# Editing a minibinder against a histidine kinase domain protein

The target is the signal transduction histidine kinase dimerisation/phosphoacceptor domain-containing protein from a Chloroflexota bacterium.

Target sequence: MRSSIPTNFEASRLRLKPVDRSVPDDVSHLAALDELLAFTAHELRLPLTHIKGFVSSLLRTDVDWDEPTRRDFLAEIEVETDRLTRLVEQLLDAAVPSPPTGGCAGR

Starting binder: MTLKELFQHFREAEQEMEEFAKQKHSAKDKRRFVRTETKKAEEAVEKFLKDNPGMDPDEQDFLYASADRLGKKGAARLA

This is the structural model for those sequences.
């Protein structure tokens, strides 16, 4: 059985290379954008899955979590929010001066 | 097994990793310890899912990701 836990993620394959100022190839730019969007979707899914899981666990009425556990879940949510913030900052840094986030179509 | 018991196992494993980190160990023993604790966490997830069939796939992914995160925290702490 393939584990549901990702075993391999090659972020370096998705980095955009600097444009060398030659005439742009529209197909190459579209392929690079598609790779960036796929990488972004995967990297965003992990923290969102964790946030949703911790929130859902806290909202359960059939589990009486003790206070230290509730605080741990809230702290993990904060960690994942900070991770999302760093991911967005990394994407903006990689896309100077062309923003790659115009396709936040995953909404 | 209940969801509360599963997260108690994760908490206990974190405590074991903290106690292990206070002692001197070879790099080989550190890697073995992390692998063993990660496998225990994964087995606890599998036992929970067997006891709770029909769980939403996204919740299953969350539980497995939680076990993986435990292993990654242990590896980072002992590195």

All structures and outcomes here are computed, not measured.

## Step 1: R11K+M55E

Problem: Binder R11, in helix 1, hydrogen-bonds to target T69 and forms a salt bridge with D72. Binder M55, in a loop, has no steady contact. Up, down or flat: where does predicted binding go with R11K+M55E?

Solution: Up, and both edits enter the running best. K11 makes no lasting contact, E55 only grazes target R60, and target H50 loses packing from binder A65 and a hydrogen bond from binder R69. These contacts do not explain the gain, and neither edit can be credited alone.

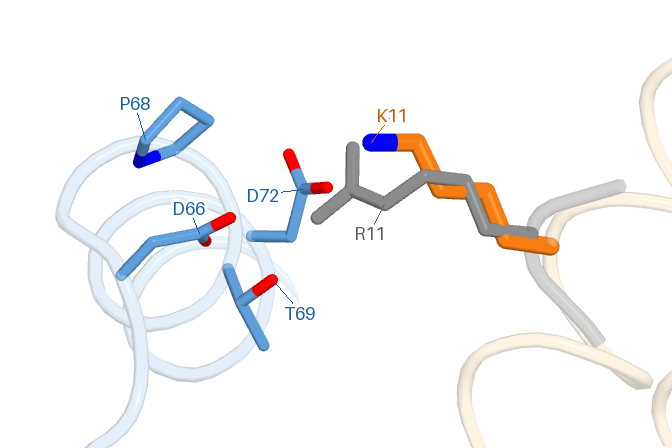
R11K near target T69 and D72, with the old side chain gray, the new one orange and target residues blue. In every panel, a dashed line is a polar contact in that particular model; only those that persist from model to model count as bonds in the text.

## Step 2: D61H+F62H

Problem: In binder helix 3, D61 brushes target T49, while F62 rests against target H50, G53 and F54. Could D61H+F62H give the binder a tighter predicted hold?

Solution: No, a far looser hold is predicted, and the pair is dropped. The variant cannot be placed reliably on the target. Losing phenylalanine's hydrophobic packing is a plausible cause, though the edits are not separated.

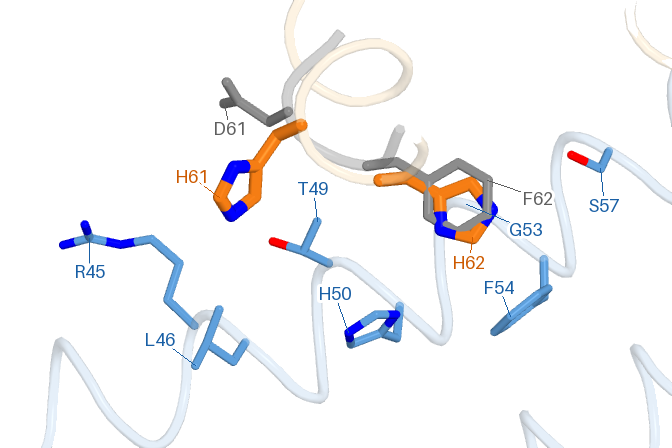
D61H+F62H beside target T49, H50, G53 and F54.

## Step 3: K4W

Problem: Binder K4, in helix 1, lies against target V63 and W65 and hydrogen-bonds to the D64 backbone. Which better describes the K4W variant as modelled: a stronger binder than the running best, or a weaker one?

Solution: A weaker one, by prediction, so K4 stays. W4 keeps only the contact with target W65. Its bulky, rigid ring may fit this target loop less well than a flexible chain.

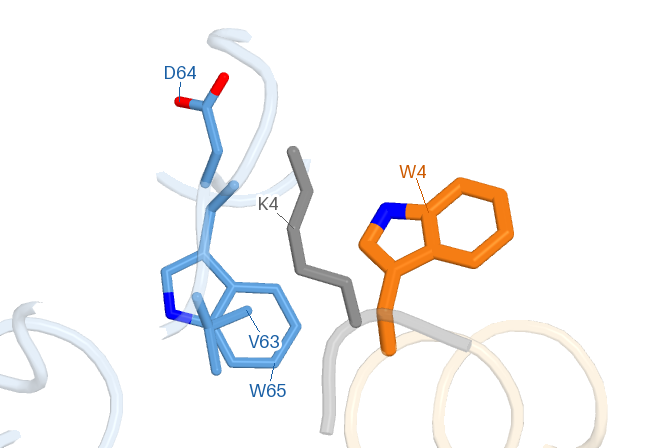
K4W beside target V63, D64 and W65.

## Step 4: L3I

Problem: Binder L3, in helix 1, leans on target R60 and W65. Is the L3I variant expected to be a stronger or weaker binder than the running best?

Solution: Neither; it is predicted to be about on par, and L3 stays. I3 touches target V63 and W65, suggesting that a similarly sized hydrophobic side chain serves equally well.

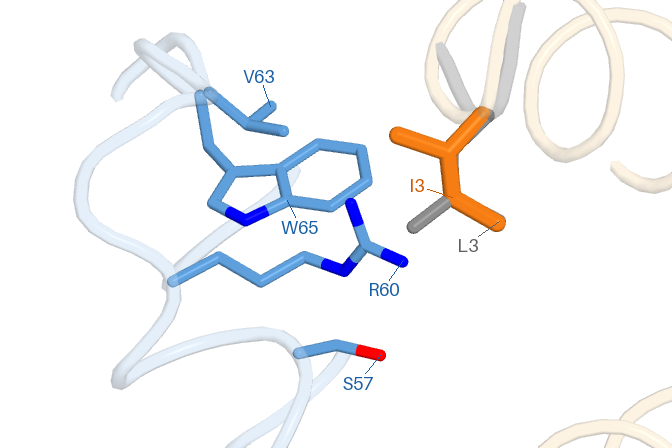
L3I among target R60, V63 and W65.

## Step 5: K4L

Problem: Binder K4 meets target V63, W65 and the D64 backbone. Is the K4L variant predicted to bind less well than the running best?

Solution: No, comparable binding is expected, and K4 remains. L4 loses the hydrogen bond but still contacts target V63 and W65. Since tryptophan loses V63 and fares worse, packing probably matters more here than the hydrogen bond.

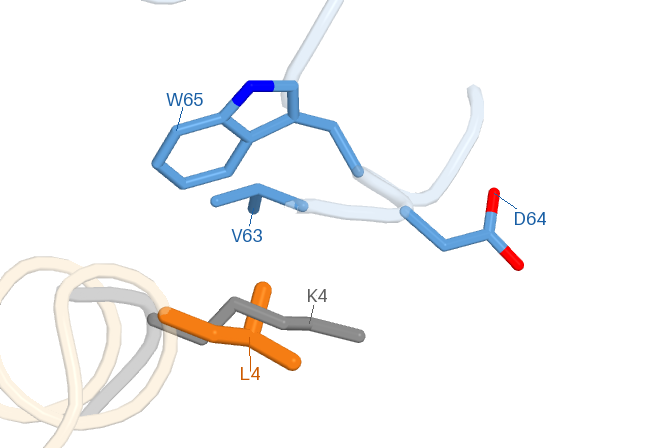
K4L beside target V63, D64 and W65.

## Step 6: L3N

Problem: Binder L3 sits against target R60 and W65. Is L3N likely to hurt the modelled interaction?

Solution: Yes, it is predicted to hurt badly and is discarded. No dependable bound arrangement emerges. Asparagine is close to leucine in size but polar, so, given that isoleucine is tolerated, this position appears to need hydrophobicity.

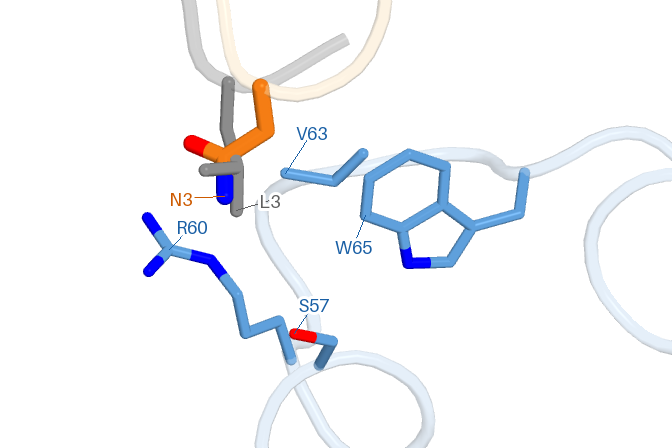
L3N among target R60, V63 and W65.

## Step 7: S66R

Problem: Binder S66, in helix 3, only skims target H50. Does S66R send predicted binding up, down, or leave it flat?

Solution: Up, and S66R joins the running best. R66 lies against target F54 and forms a salt bridge with target E76, which binder R69 gives up. Arginine's length probably lets it supply both packing and charge pairing beyond serine's reach.

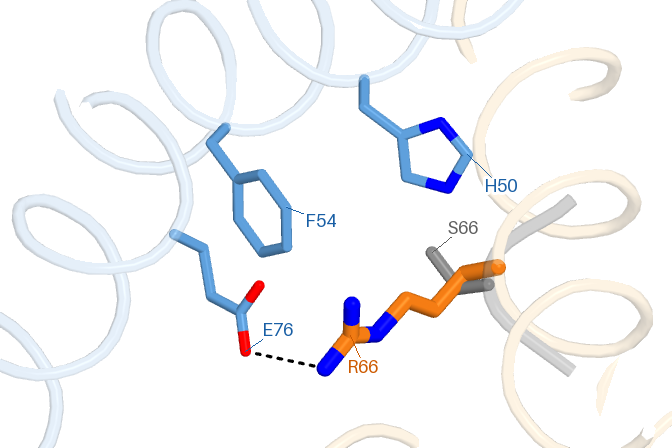
S66R beside target H50, F54 and E76.

## Step 8: F62I

Problem: Binder F62 now covers target T49, H50, G53 and F54. Could F62I tighten the binder's predicted hold?

Solution: No, the modelled hold is much looser, and F62 stays. The complex is too uncertain to assign contacts. Isoleucine is hydrophobic too, but probably cannot replace a flat ring over target G53, where the lack of a side chain leaves the helix surface open.

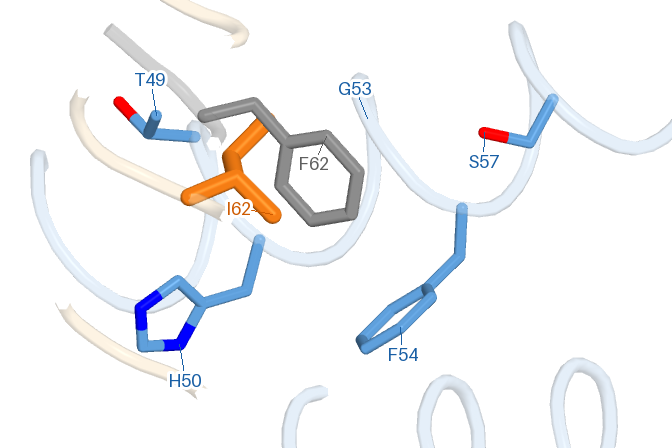
F62I beside target T49, H50, G53 and F54.

## Step 9: F62D

Problem: Binder F62 contacts the same target patch around G53. Which better describes the F62D variant as modelled: a stronger binder than the running best, or a weaker one?

Solution: A far weaker one, as computed, and the edit is rejected. No convincing docked position appears. Aspartate likely sacrifices the ring's packing while adding a charge that is costly to bury.

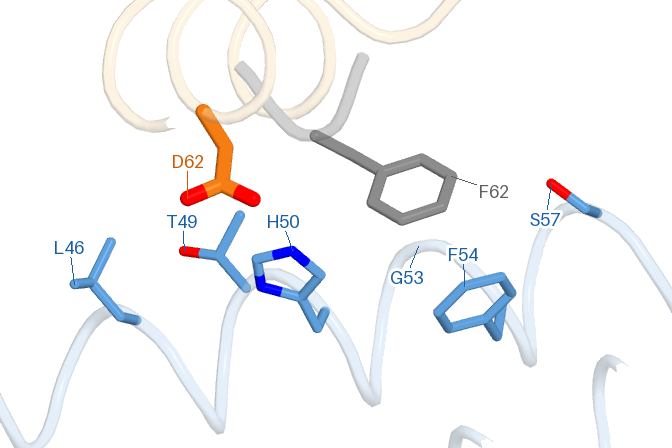
F62D, with the variant laid onto the earlier design's pose, near target H50, G53 and F54.

## Step 10: F62L

Problem: Binder F62 spans target T49, H50, G53 and F54. Is the F62L variant expected to be stronger or weaker than the running best?

Solution: Much weaker, in the prediction, so F62 remains. The binder's placement is again uncertain. Even a sizeable aliphatic side chain seems unable to stand in for the ring.

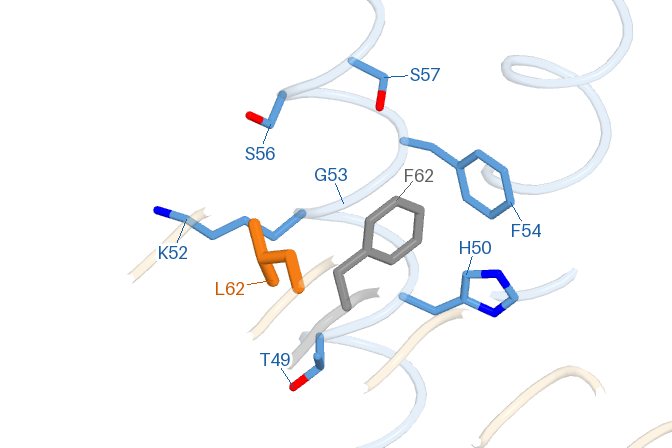
F62L beside target T49, H50, G53 and F54.

## Step 11: R66N

Problem: Binder R66 touches target F54 and pairs with target E76. Would the R66N variant be expected to bind less well than the running best?

Solution: Yes, weaker binding is predicted, and R66 stays. N66 only grazes target H50 and F54. Binder R69 regains target E76, while binder E55 loses a salt bridge to target R60. Like serine, asparagine seems too short and lacks the useful charge.

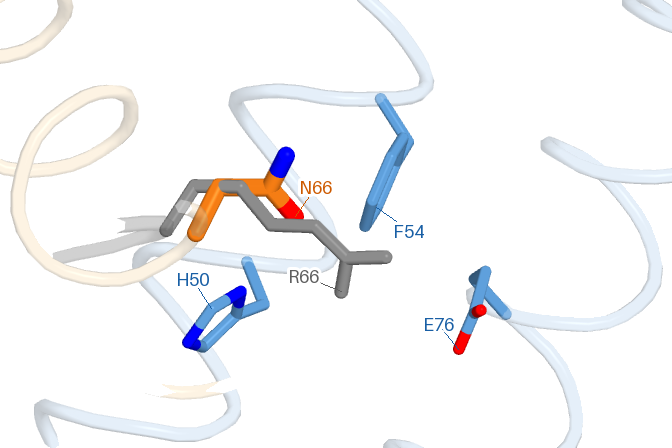
R66N beside target H50, F54 and E76.

## Step 12: D61T+D68Y

Problem: In binder helix 3, D61 brushes target T49 and D68 has no steady partner. Is D61T+D68Y likely to hurt the modelled interaction?

Solution: No, the predicted interaction stays about the same, and neither edit is kept. T61 still brushes target T49, Y68 rests on target F9 and L46, and binder R69 also reaches L46. The added contacts bring no evident benefit.

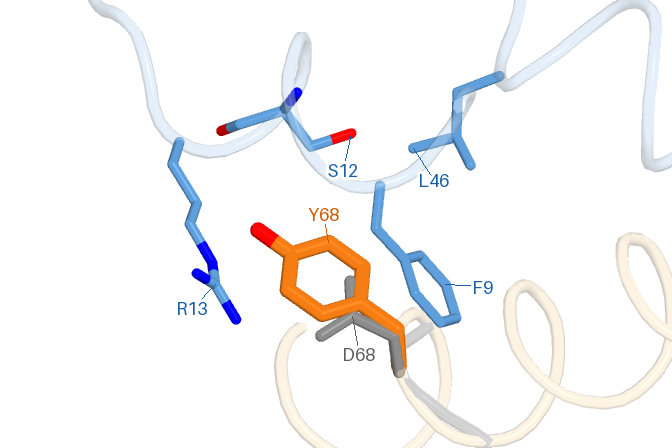
D68Y, with the old binder laid onto the new pose, near target F9 and L46.

## Step 13: E59Y

Problem: Binder E59, in helix 3, lightly touches target S57 and R60. Up, down or flat: how does E59Y affect predicted binding?

Solution: Up, and E59Y is carried forward. Y59 settles against target S56 and S57 and hydrogen-bonds to S57. Tyrosine probably suits these small polar residues by combining a broad ring with a hydroxyl group.

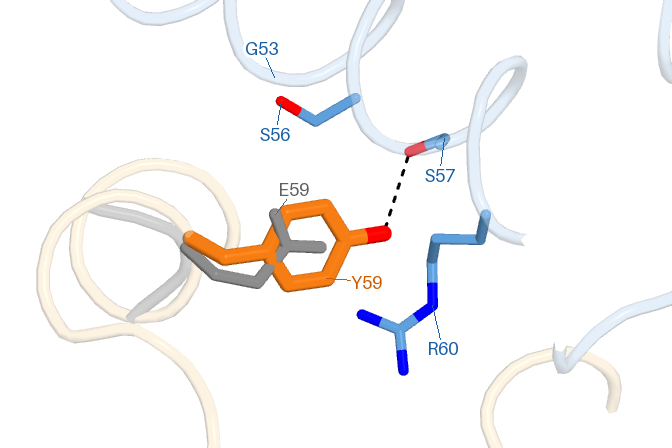
E59Y beside target S56, S57 and R60.

## Step 14: R66F

Problem: Binder R66 engages target F54 and E76. Could R66F give the binder a tighter modelled hold?

Solution: No, a looser hold is predicted, and R66 is retained. F66 still meets target F54 but cannot form the salt bridge to E76, which returns to binder R69. Binder A65 also loses a backbone hydrogen bond with target H50. Although some like-charge pairings ease elsewhere, packing without positive charge appears insufficient here.

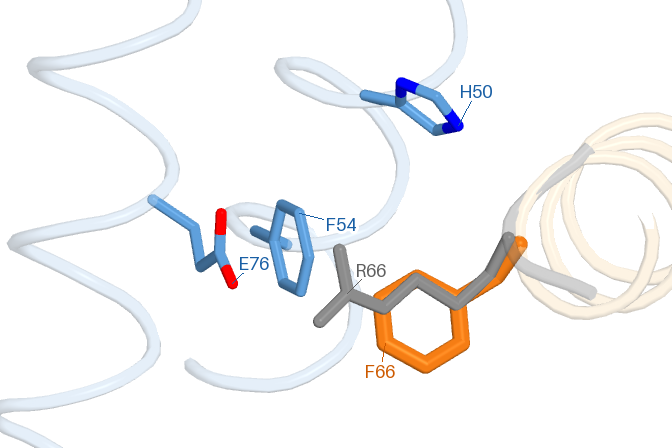
R66F beside target H50, F54 and E76.

## Step 15: E55N+F62L

Problem: Binder E55 forms a salt bridge with target R60, and binder F62 covers target T49, H50, G53 and F54. Is E55N+F62L, as modelled, better described as a stronger binder than the running best, or a weaker one?

Solution: A far weaker one, by prediction, and both edits are dropped. N55 hydrogen-bonds to target R60, which binder Y59 now touches. L62 meets target T49, K52 and G53 but misses H50 and F54, and binder R66 loses its salt bridge. F62L is the likely cause, since it also fares badly alone.

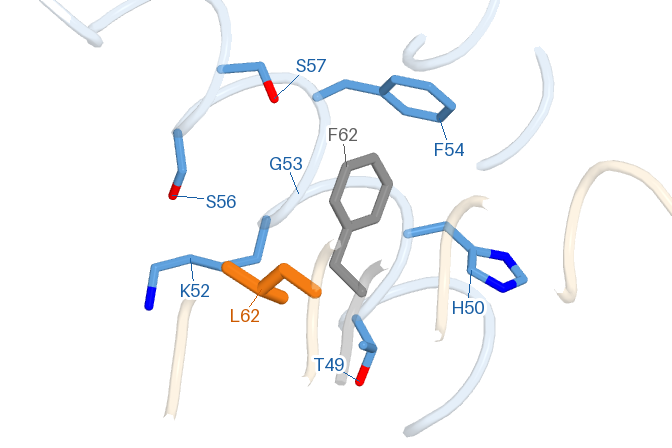
F62L beside target T49, H50, K52, G53 and F54.

## Step 16: D58E

Problem: Binder D58, in helix 3, forms a salt bridge with target K52. Is the D58E variant expected to be stronger or weaker than the running best?

Solution: Neither; predicted binding is about on par, and D58 stays. E58 keeps the salt bridge, suggesting that either acidic side chain will do.

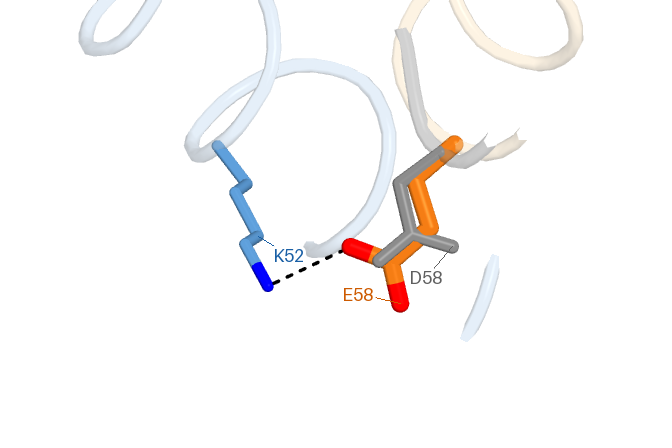
D58E beside target K52.

## What this target wants

The overall best design carries R11K+M55E+E59Y+S66R. Its interface is confidently modelled, and it is predicted to bind far better than the start.

Final binder: MTLKELFQHFKEAEQEMEEFAKQKHSAKDKRRFVRTETKKAEEAVEKFLKDNPGEDPDYQDFLYARADRLGKKGAARLA

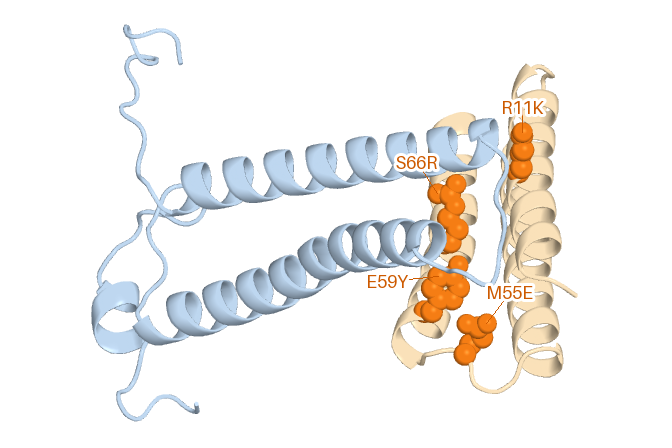
The final complex, with the target pale blue, the binder pale orange and side chains that differ from the start as orange spheres.

On binder helix 3, the predictions favor phenylalanine at 62 over target T49, H50, G53 and F54, tyrosine at 59 against target S56 and S57, and arginine at 66 reaching target F54 and E76. Either acid at binder position 58 pairs with target K52. Binder E55, R69 and K73 form salt bridges with target R60, E80 and E76, respectively, though their individual value is untested.

On binder helix 1, the predictions favor leucine or isoleucine at 3 and lysine or leucine at 4, against the target loop around W65. Binder F7, never edited, also rests on target W65 and F73.

They argue most strongly against replacing binder F62, even with an aliphatic residue, and against polar asparagine at 3. They also disfavor bulky tryptophan at 4 and the uncharged residues tried at 66.